# Designing a nanobody against a phage tail assembly chaperone

The surface this nanobody covers is part helix and part strand, with hydrophobic side chains lying close to polar and acidic ones. It belongs to a tail assembly chaperone from an unclassified Caudoviricetes phage, and the sequence may be just one domain of that protein. All structures and outcomes here are predicted by a model, and none has been measured.

Target: MTMNKTTGQFETADGTVHEGIRIMLQDKLQLERTARIKKWDVQESPFTTTAFLVWHAAKREKITELSFEEFSDQIIDATMDTEGDDSDLAQS

Starting nanobody: EVQLQASGGGLVQPGGSLRLSCAASGITLSLYAMSWYRQAPGKQREVVATIGGSGRTKYQDSVEGRFTISRDMAKNTVYLQMNSLKPEDTAVYFCNAQDIIFKGTEYWGQGTQVTVSS

Co-folded model of the target and the binder:
């Protein structure tokens, strides 16, 4: 009976993988503000959207100290997944 | 407009195989958790398999090892390869898309019938 969680992960150039980064409401709110200011479309910019959310959450958790631009230049990839206790029970 | 078009069902004998397809439009698969659900007559609809934004997969215990969920990003299509089919797999199969970022946004495809009988 828990809410679905959005988690992120990224891989650095040296092959290190950082997993289990929780994407929180505050990260999503900042995405909305930044997308409005930058005039990007969240759905049509999936790489930017994903990189921003993962970066903002990673910075908030002190996993990275890089700026968004530095992060984007230095990582191999970033991805997100939905995870939760209720995934098998998401019926009806 | 978001549309999920499921196809590929049919009648097969026990031990047979089918491949289901879910062609998506109006969404980008990397931003959605894509799932196959099934519902037999008189039963609750249940999740069978899920593929996340990263491509990671999860399976219901009863199908693990027999079913494989996959996707083709270029065709914006999700697949369910069903092998070693059993009569218990008989159901209408539905594809589902859940927004990874904005919870509460969910889309359902129309079902495709899978019947496993001797």

Residues are numbered sequentially along each chain, not by an antibody scheme. At the start, CDR1 residues T28 and L31 rest on a helix at target Q43 and P46. In CDR2, G53 and S54 hydrogen-bond to target D81 on a strand, and R56 forms a salt bridge with target E19. CDR3 sets I100 against target T6, M80 and D81, and I101 against target K28, L53 and M80. Each design is compared with the baseline, the best sequence up to that point.

1. G52Q, in CDR2, is favored by the calculation. Glycine only grazes target D81, whereas glutamine packs against D81 and T82 and hydrogen-bonds to the T82 backbone. Filling that space with a polar side chain appears to outweigh a lost backbone bond between binder S54 and target M80. This becomes the baseline.

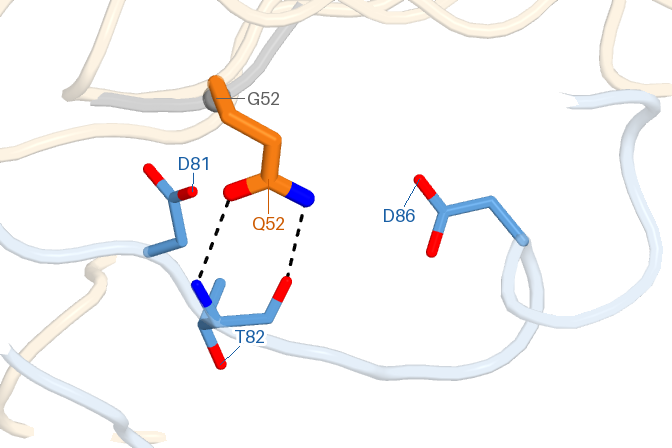
G52Q beside target D81, T82 and D86, with the old side chain in gray, the new one in orange and target residues in blue. Each close-up shows one of several predicted models, with close polar atoms joined by dashes; the text counts only contacts that most of the models share.

2. Y32L, in CDR1, gives a poorer predicted binder. Tyrosine makes only marginal contact with target Q43, and leucine has no steady partner. Elsewhere, binder T28 loses its hydrogen bond to target Q43, and binder G53 and I100 lose contacts with target D81. The ring may help position the loops.

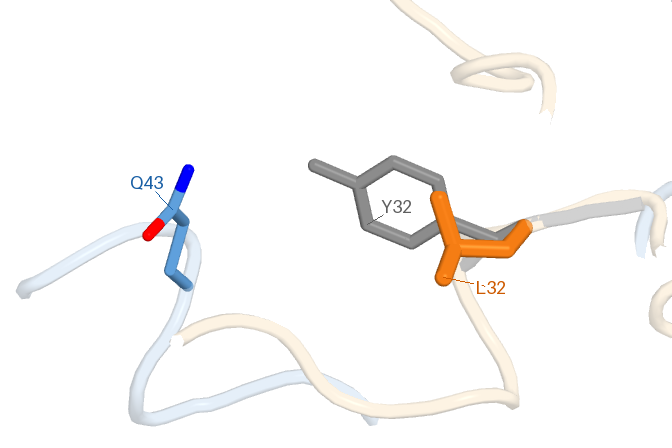
Y32L with target Q43.

3. T57L, just past R56 in CDR2, scores level with the baseline and is not kept. Threonine's hydrogen bonds to target S92, the last residue of the chain, disappear, while binder K103 gains bonds to target T6 and T82. Either these offset each other or the terminal contact matters little.

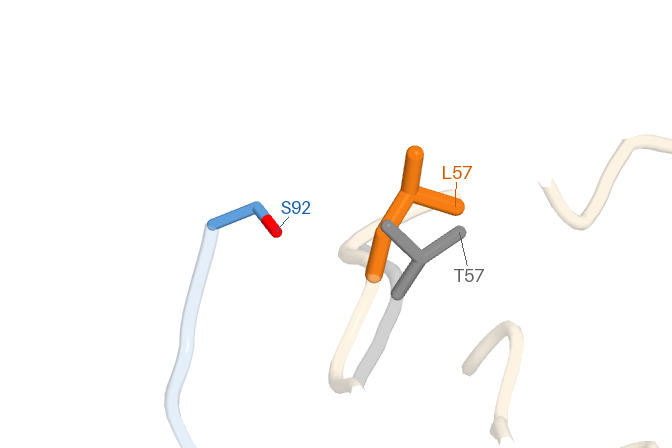
T57L with target S92.

4. L31R + G53F, in CDR1 and CDR2, is strongly disfavored by the calculation. Originally, leucine packs on target Q43 and P46, and the glycine backbone bonds to target D81. The new design cannot be placed reliably, so its contacts are unknown. Added charge or bulk could be responsible, and the two changes cannot be separated.

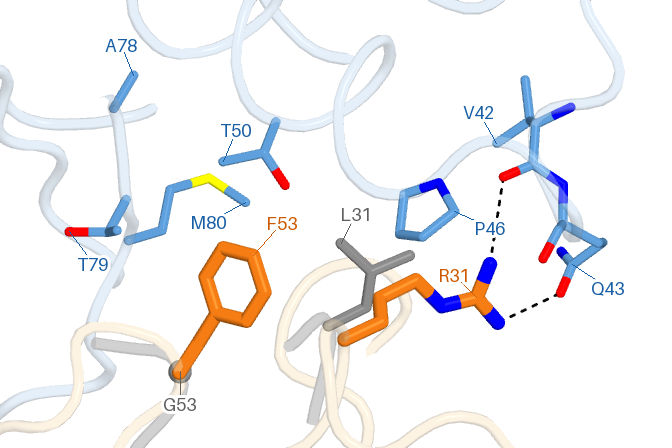
L31R + G53F with target residues including Q43, P46 and M80.

5. L31K is expected to be a weaker binder. Lysine still lies against target P46 and now hydrogen-bonds to Q43, but binder T28 loses its bond to the Q43 backbone. New contacts from binder K58, F102 and K103 do not compensate. This part of the helix seems to suit leucine better than a flexible, charged side chain.

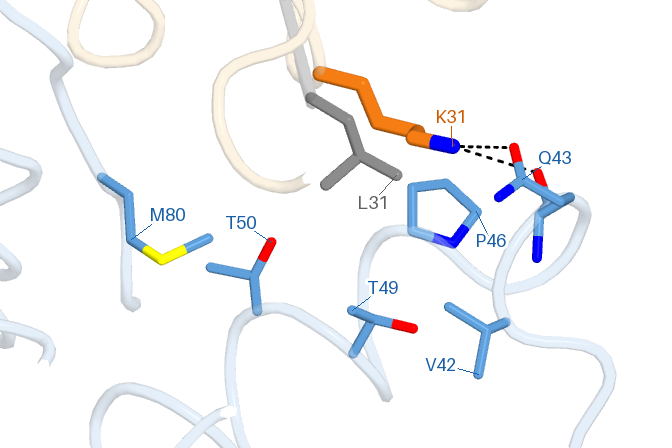
L31K with target residues including V42, Q43 and P46.

6. T28S + S30I, both in CDR1, scores above the baseline. Serine 28 keeps threonine's packing on target P46 but drops the bond to Q43. At position 30, a serine that hardly reaches target P46 becomes an isoleucine packed against P46 and F47. That hydrophobic contact is a plausible explanation, though neither change is tested alone. Both are carried forward.

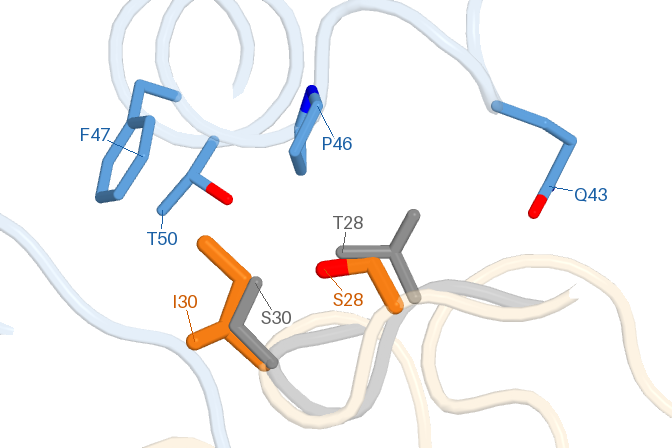
T28S + S30I with target Q43, P46, F47 and T50.

7. I100M, in CDR3, scores below the baseline. Both residues bond through their backbone to target T6 and pack on M80, D81 and T82, and binder L31 even gains contact with target T49. The contacts do not explain the drop, although isoleucine's branched, less flexible shape may fit better.

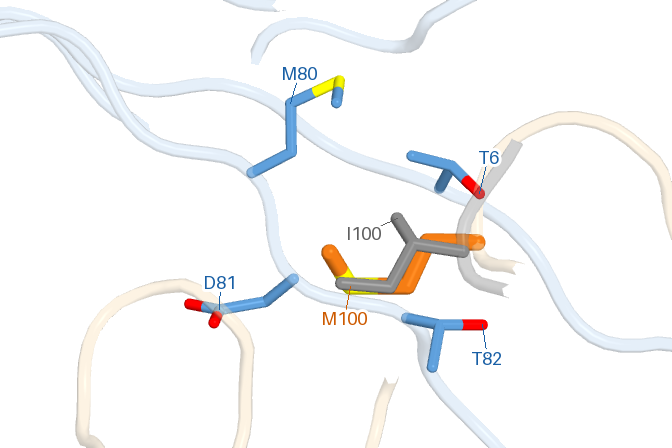
I100M with target T6, M80, D81 and T82.

8. K103Q, further along CDR3, leaves predicted binding about the same. Lysine packs on target N4, in a loop. Glutamine does too, and it also reaches M3 and bonds to the N4 backbone. The extra contacts bring no clear benefit, so lysine stays for now.

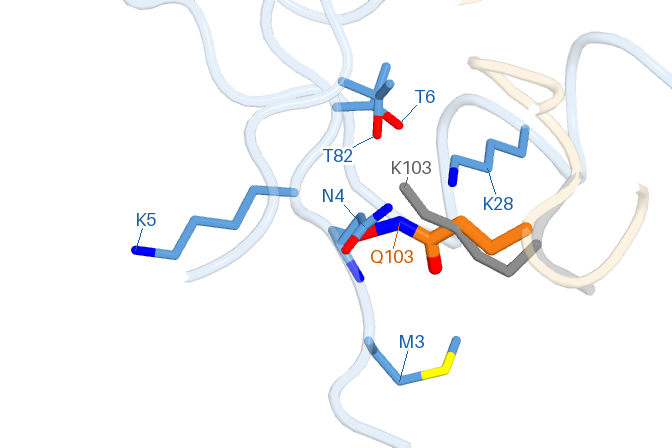
K103Q with target residues including M3, N4 and T6.

9. Q98L, early in CDR3, is neither favored nor disfavored. Glutamine only brushes target N4 and D85, while leucine settles against T82. A small nonpolar contact here seems to add little, and the baseline stands.

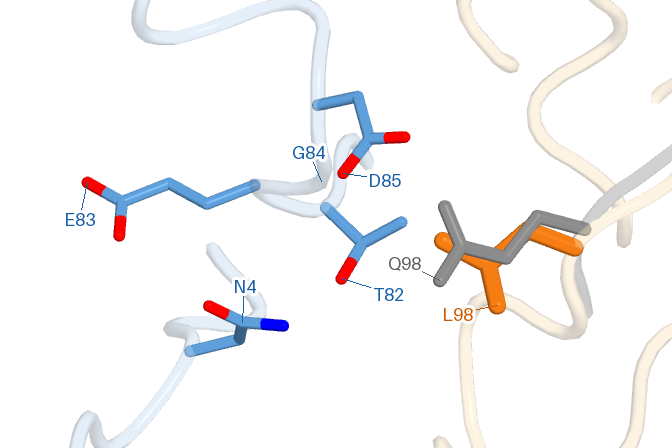
Q98L with target residues including N4, T82 and D85.

10. S54N, in CDR2, is expected to be a much weaker binder. Serine packs on target T79 and grips D81 through both its backbone and its hydroxyl. Asparagine keeps the packing and bonds to target Q9 and D81, and binder Q52 gains a bond to target T82. However, the backbone bond to D81 goes, as does binder I100's packing on that residue. The larger side chain probably disturbs a close fit.

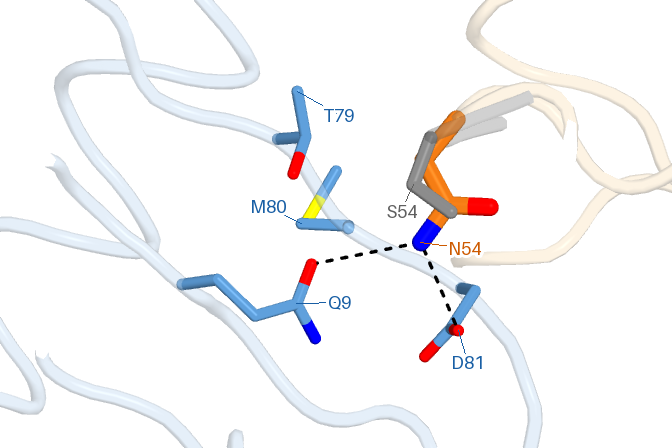
S54N with target Q9, T79, M80 and D81.

11. K103P yields a better predicted binder and becomes the baseline. Proline packs on target N4, as lysine does, and binder Q98 now hydrogen-bonds to N4. Since glutamine also removes the charge without any gain, the advantage may come from proline stiffening CDR3 in a suitable shape.

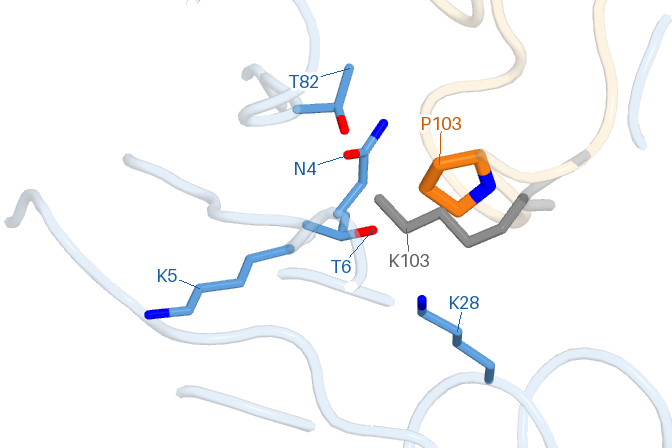
K103P with target residues including N4, K5 and T6.

12. Q98L + P103Q is disfavored by the calculation. Leucine trades the bond to target N4 for packing on T82. Glutamine 103 keeps contact with N4 and adds bonds to target K5, T6 and T82, while framework residues Y37 and V47 reach target D85. Each new residue was neutral alone earlier, which points tentatively to the loss of proline as the cost.

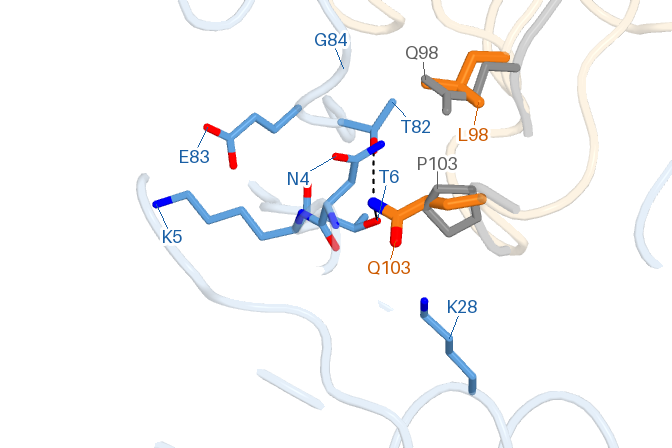
Q98L + P103Q with target residues including N4, K5, T6 and T82.

13. With S54K, the design scores below the baseline. Lysine stays against target T79 and forms a salt bridge with D77, but both of serine's bonds to D81 vanish. As with asparagine, a new polar partner seems a poor exchange for serine's hold on D81.

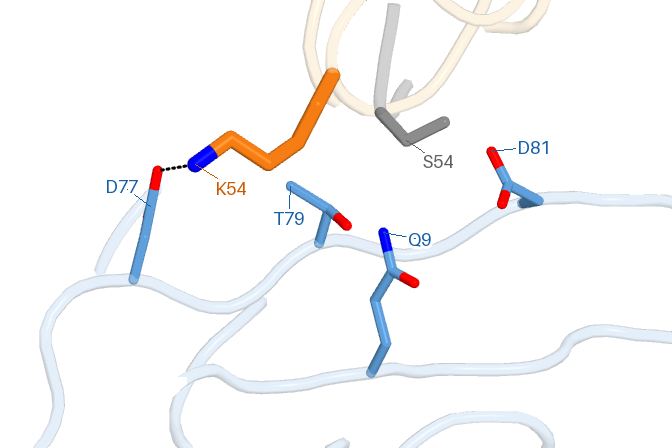
S54K with target Q9, D77, T79 and D81.

14. Q52T + R56N, both in CDR2, makes a far poorer predicted binder. Threonine bonds to target D81 but lacks glutamine's packing and its bond to the T82 backbone. Arginine, which in this baseline forms a salt bridge with target D81, gives way to an asparagine with no steady contact. Binder P103 picks up target T82, but the shorter side chains probably give up too much, in unknown shares.

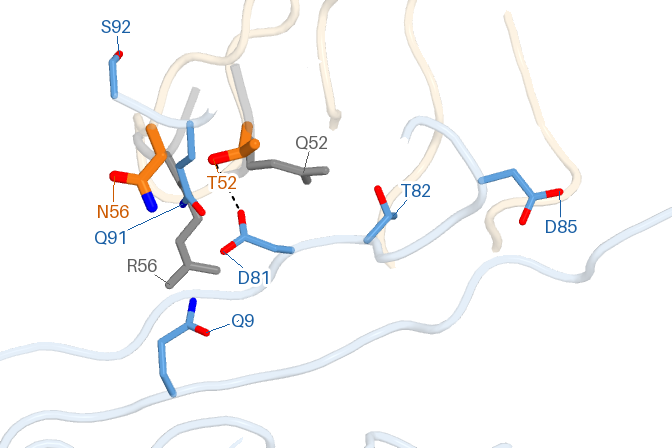
Q52T + R56N with target residues including D81 and T82.

15. T105V, late in CDR3, scores about even with the baseline and is left out. Neither residue touches the target consistently, which likely explains why swapping a hydroxyl for a methyl matters so little.

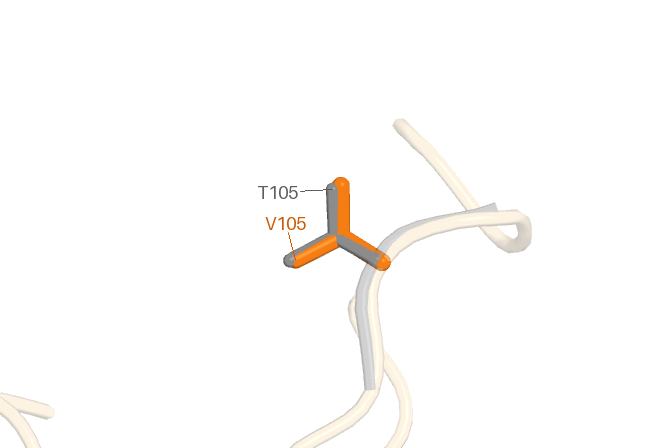
T105V, with no target residue close enough to be drawn.

16. Q98L + F102K, both in CDR3, is expected to bind about as well as the baseline and is not adopted. Position 98 loses its bond to target N4 and only skims N4 and T82. Phenylalanine's packing on target K28 also goes, with lysine finding no lasting partner. Neither contact looks essential.

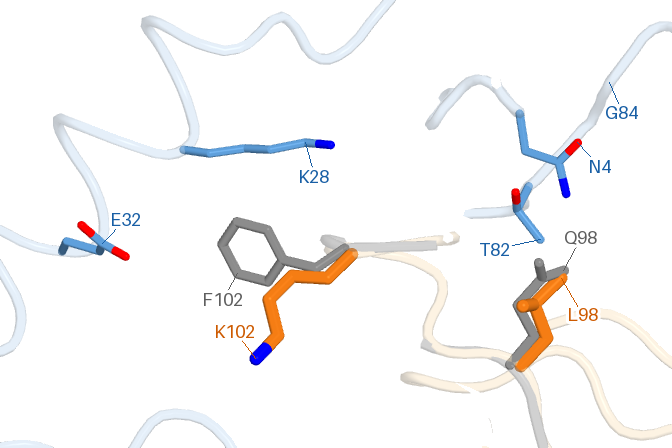
Q98L + F102K with target residues including N4, K28 and T82.

17. L31I + I100Y, in CDR1 and CDR3, scores far below the baseline. The original residues cover target Q43 and P46 on the helix, and T6 and M80 to T82 on the strands. No trustworthy pose emerges for the replacements. Altered branching or a bulky ring might spoil the fit, but neither can be singled out.

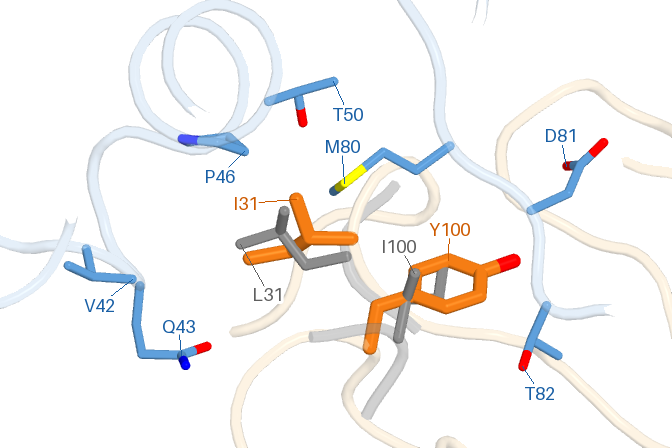
L31I + I100Y with target residues including Q43, P46, M80 and D81.

The best design overall is number 11, carrying T28S + S30I + G52Q + K103P. It is a far better predicted binder than the starting nanobody, though its modelled interface is only moderately confident.

Final nanobody: EVQLQASGGGLVQPGGSLRLSCAASGISLILYAMSWYRQAPGKQREVVATIQGSGRTKYQDSVEGRFTISRDMAKNTVYLQMNSLKPEDTAVYFCNAQDIIFPGTEYWGQGTQVTVSS

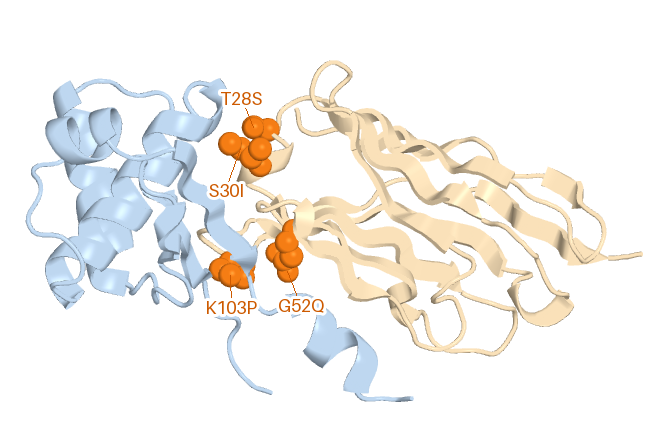
The whole final complex, with the target in pale blue, the binder in pale orange and side chains that differ from the start as orange spheres.

## What this target wants from a binder

The predictions favor a close polar fit around target D81 and T82. In CDR2, that means a glutamine at 52 long enough to reach the T82 backbone, a small serine at 54, and the G53 backbone and positively charged R56 both engaging D81.

On the helix at target P46 and F47, they favor hydrophobic CDR1 residues, namely L31 and I30 (tested only alongside S28), with Y32 retained behind them. In CDR3, they favor isoleucine at 100 against target M80 to T82 and proline at 103 beside target N4. Binder I101 bridges target K28, L53 and M80, but is never varied.

Binder positions 57, 98, 102 and 105 look more tolerant. The calculations argue against lysine at 31, larger residues at 54, methionine at 100 and shortening 52 and 56 together. They also caution against choosing a change simply because it adds hydrogen bonds, since several designs gain them without any predicted improvement.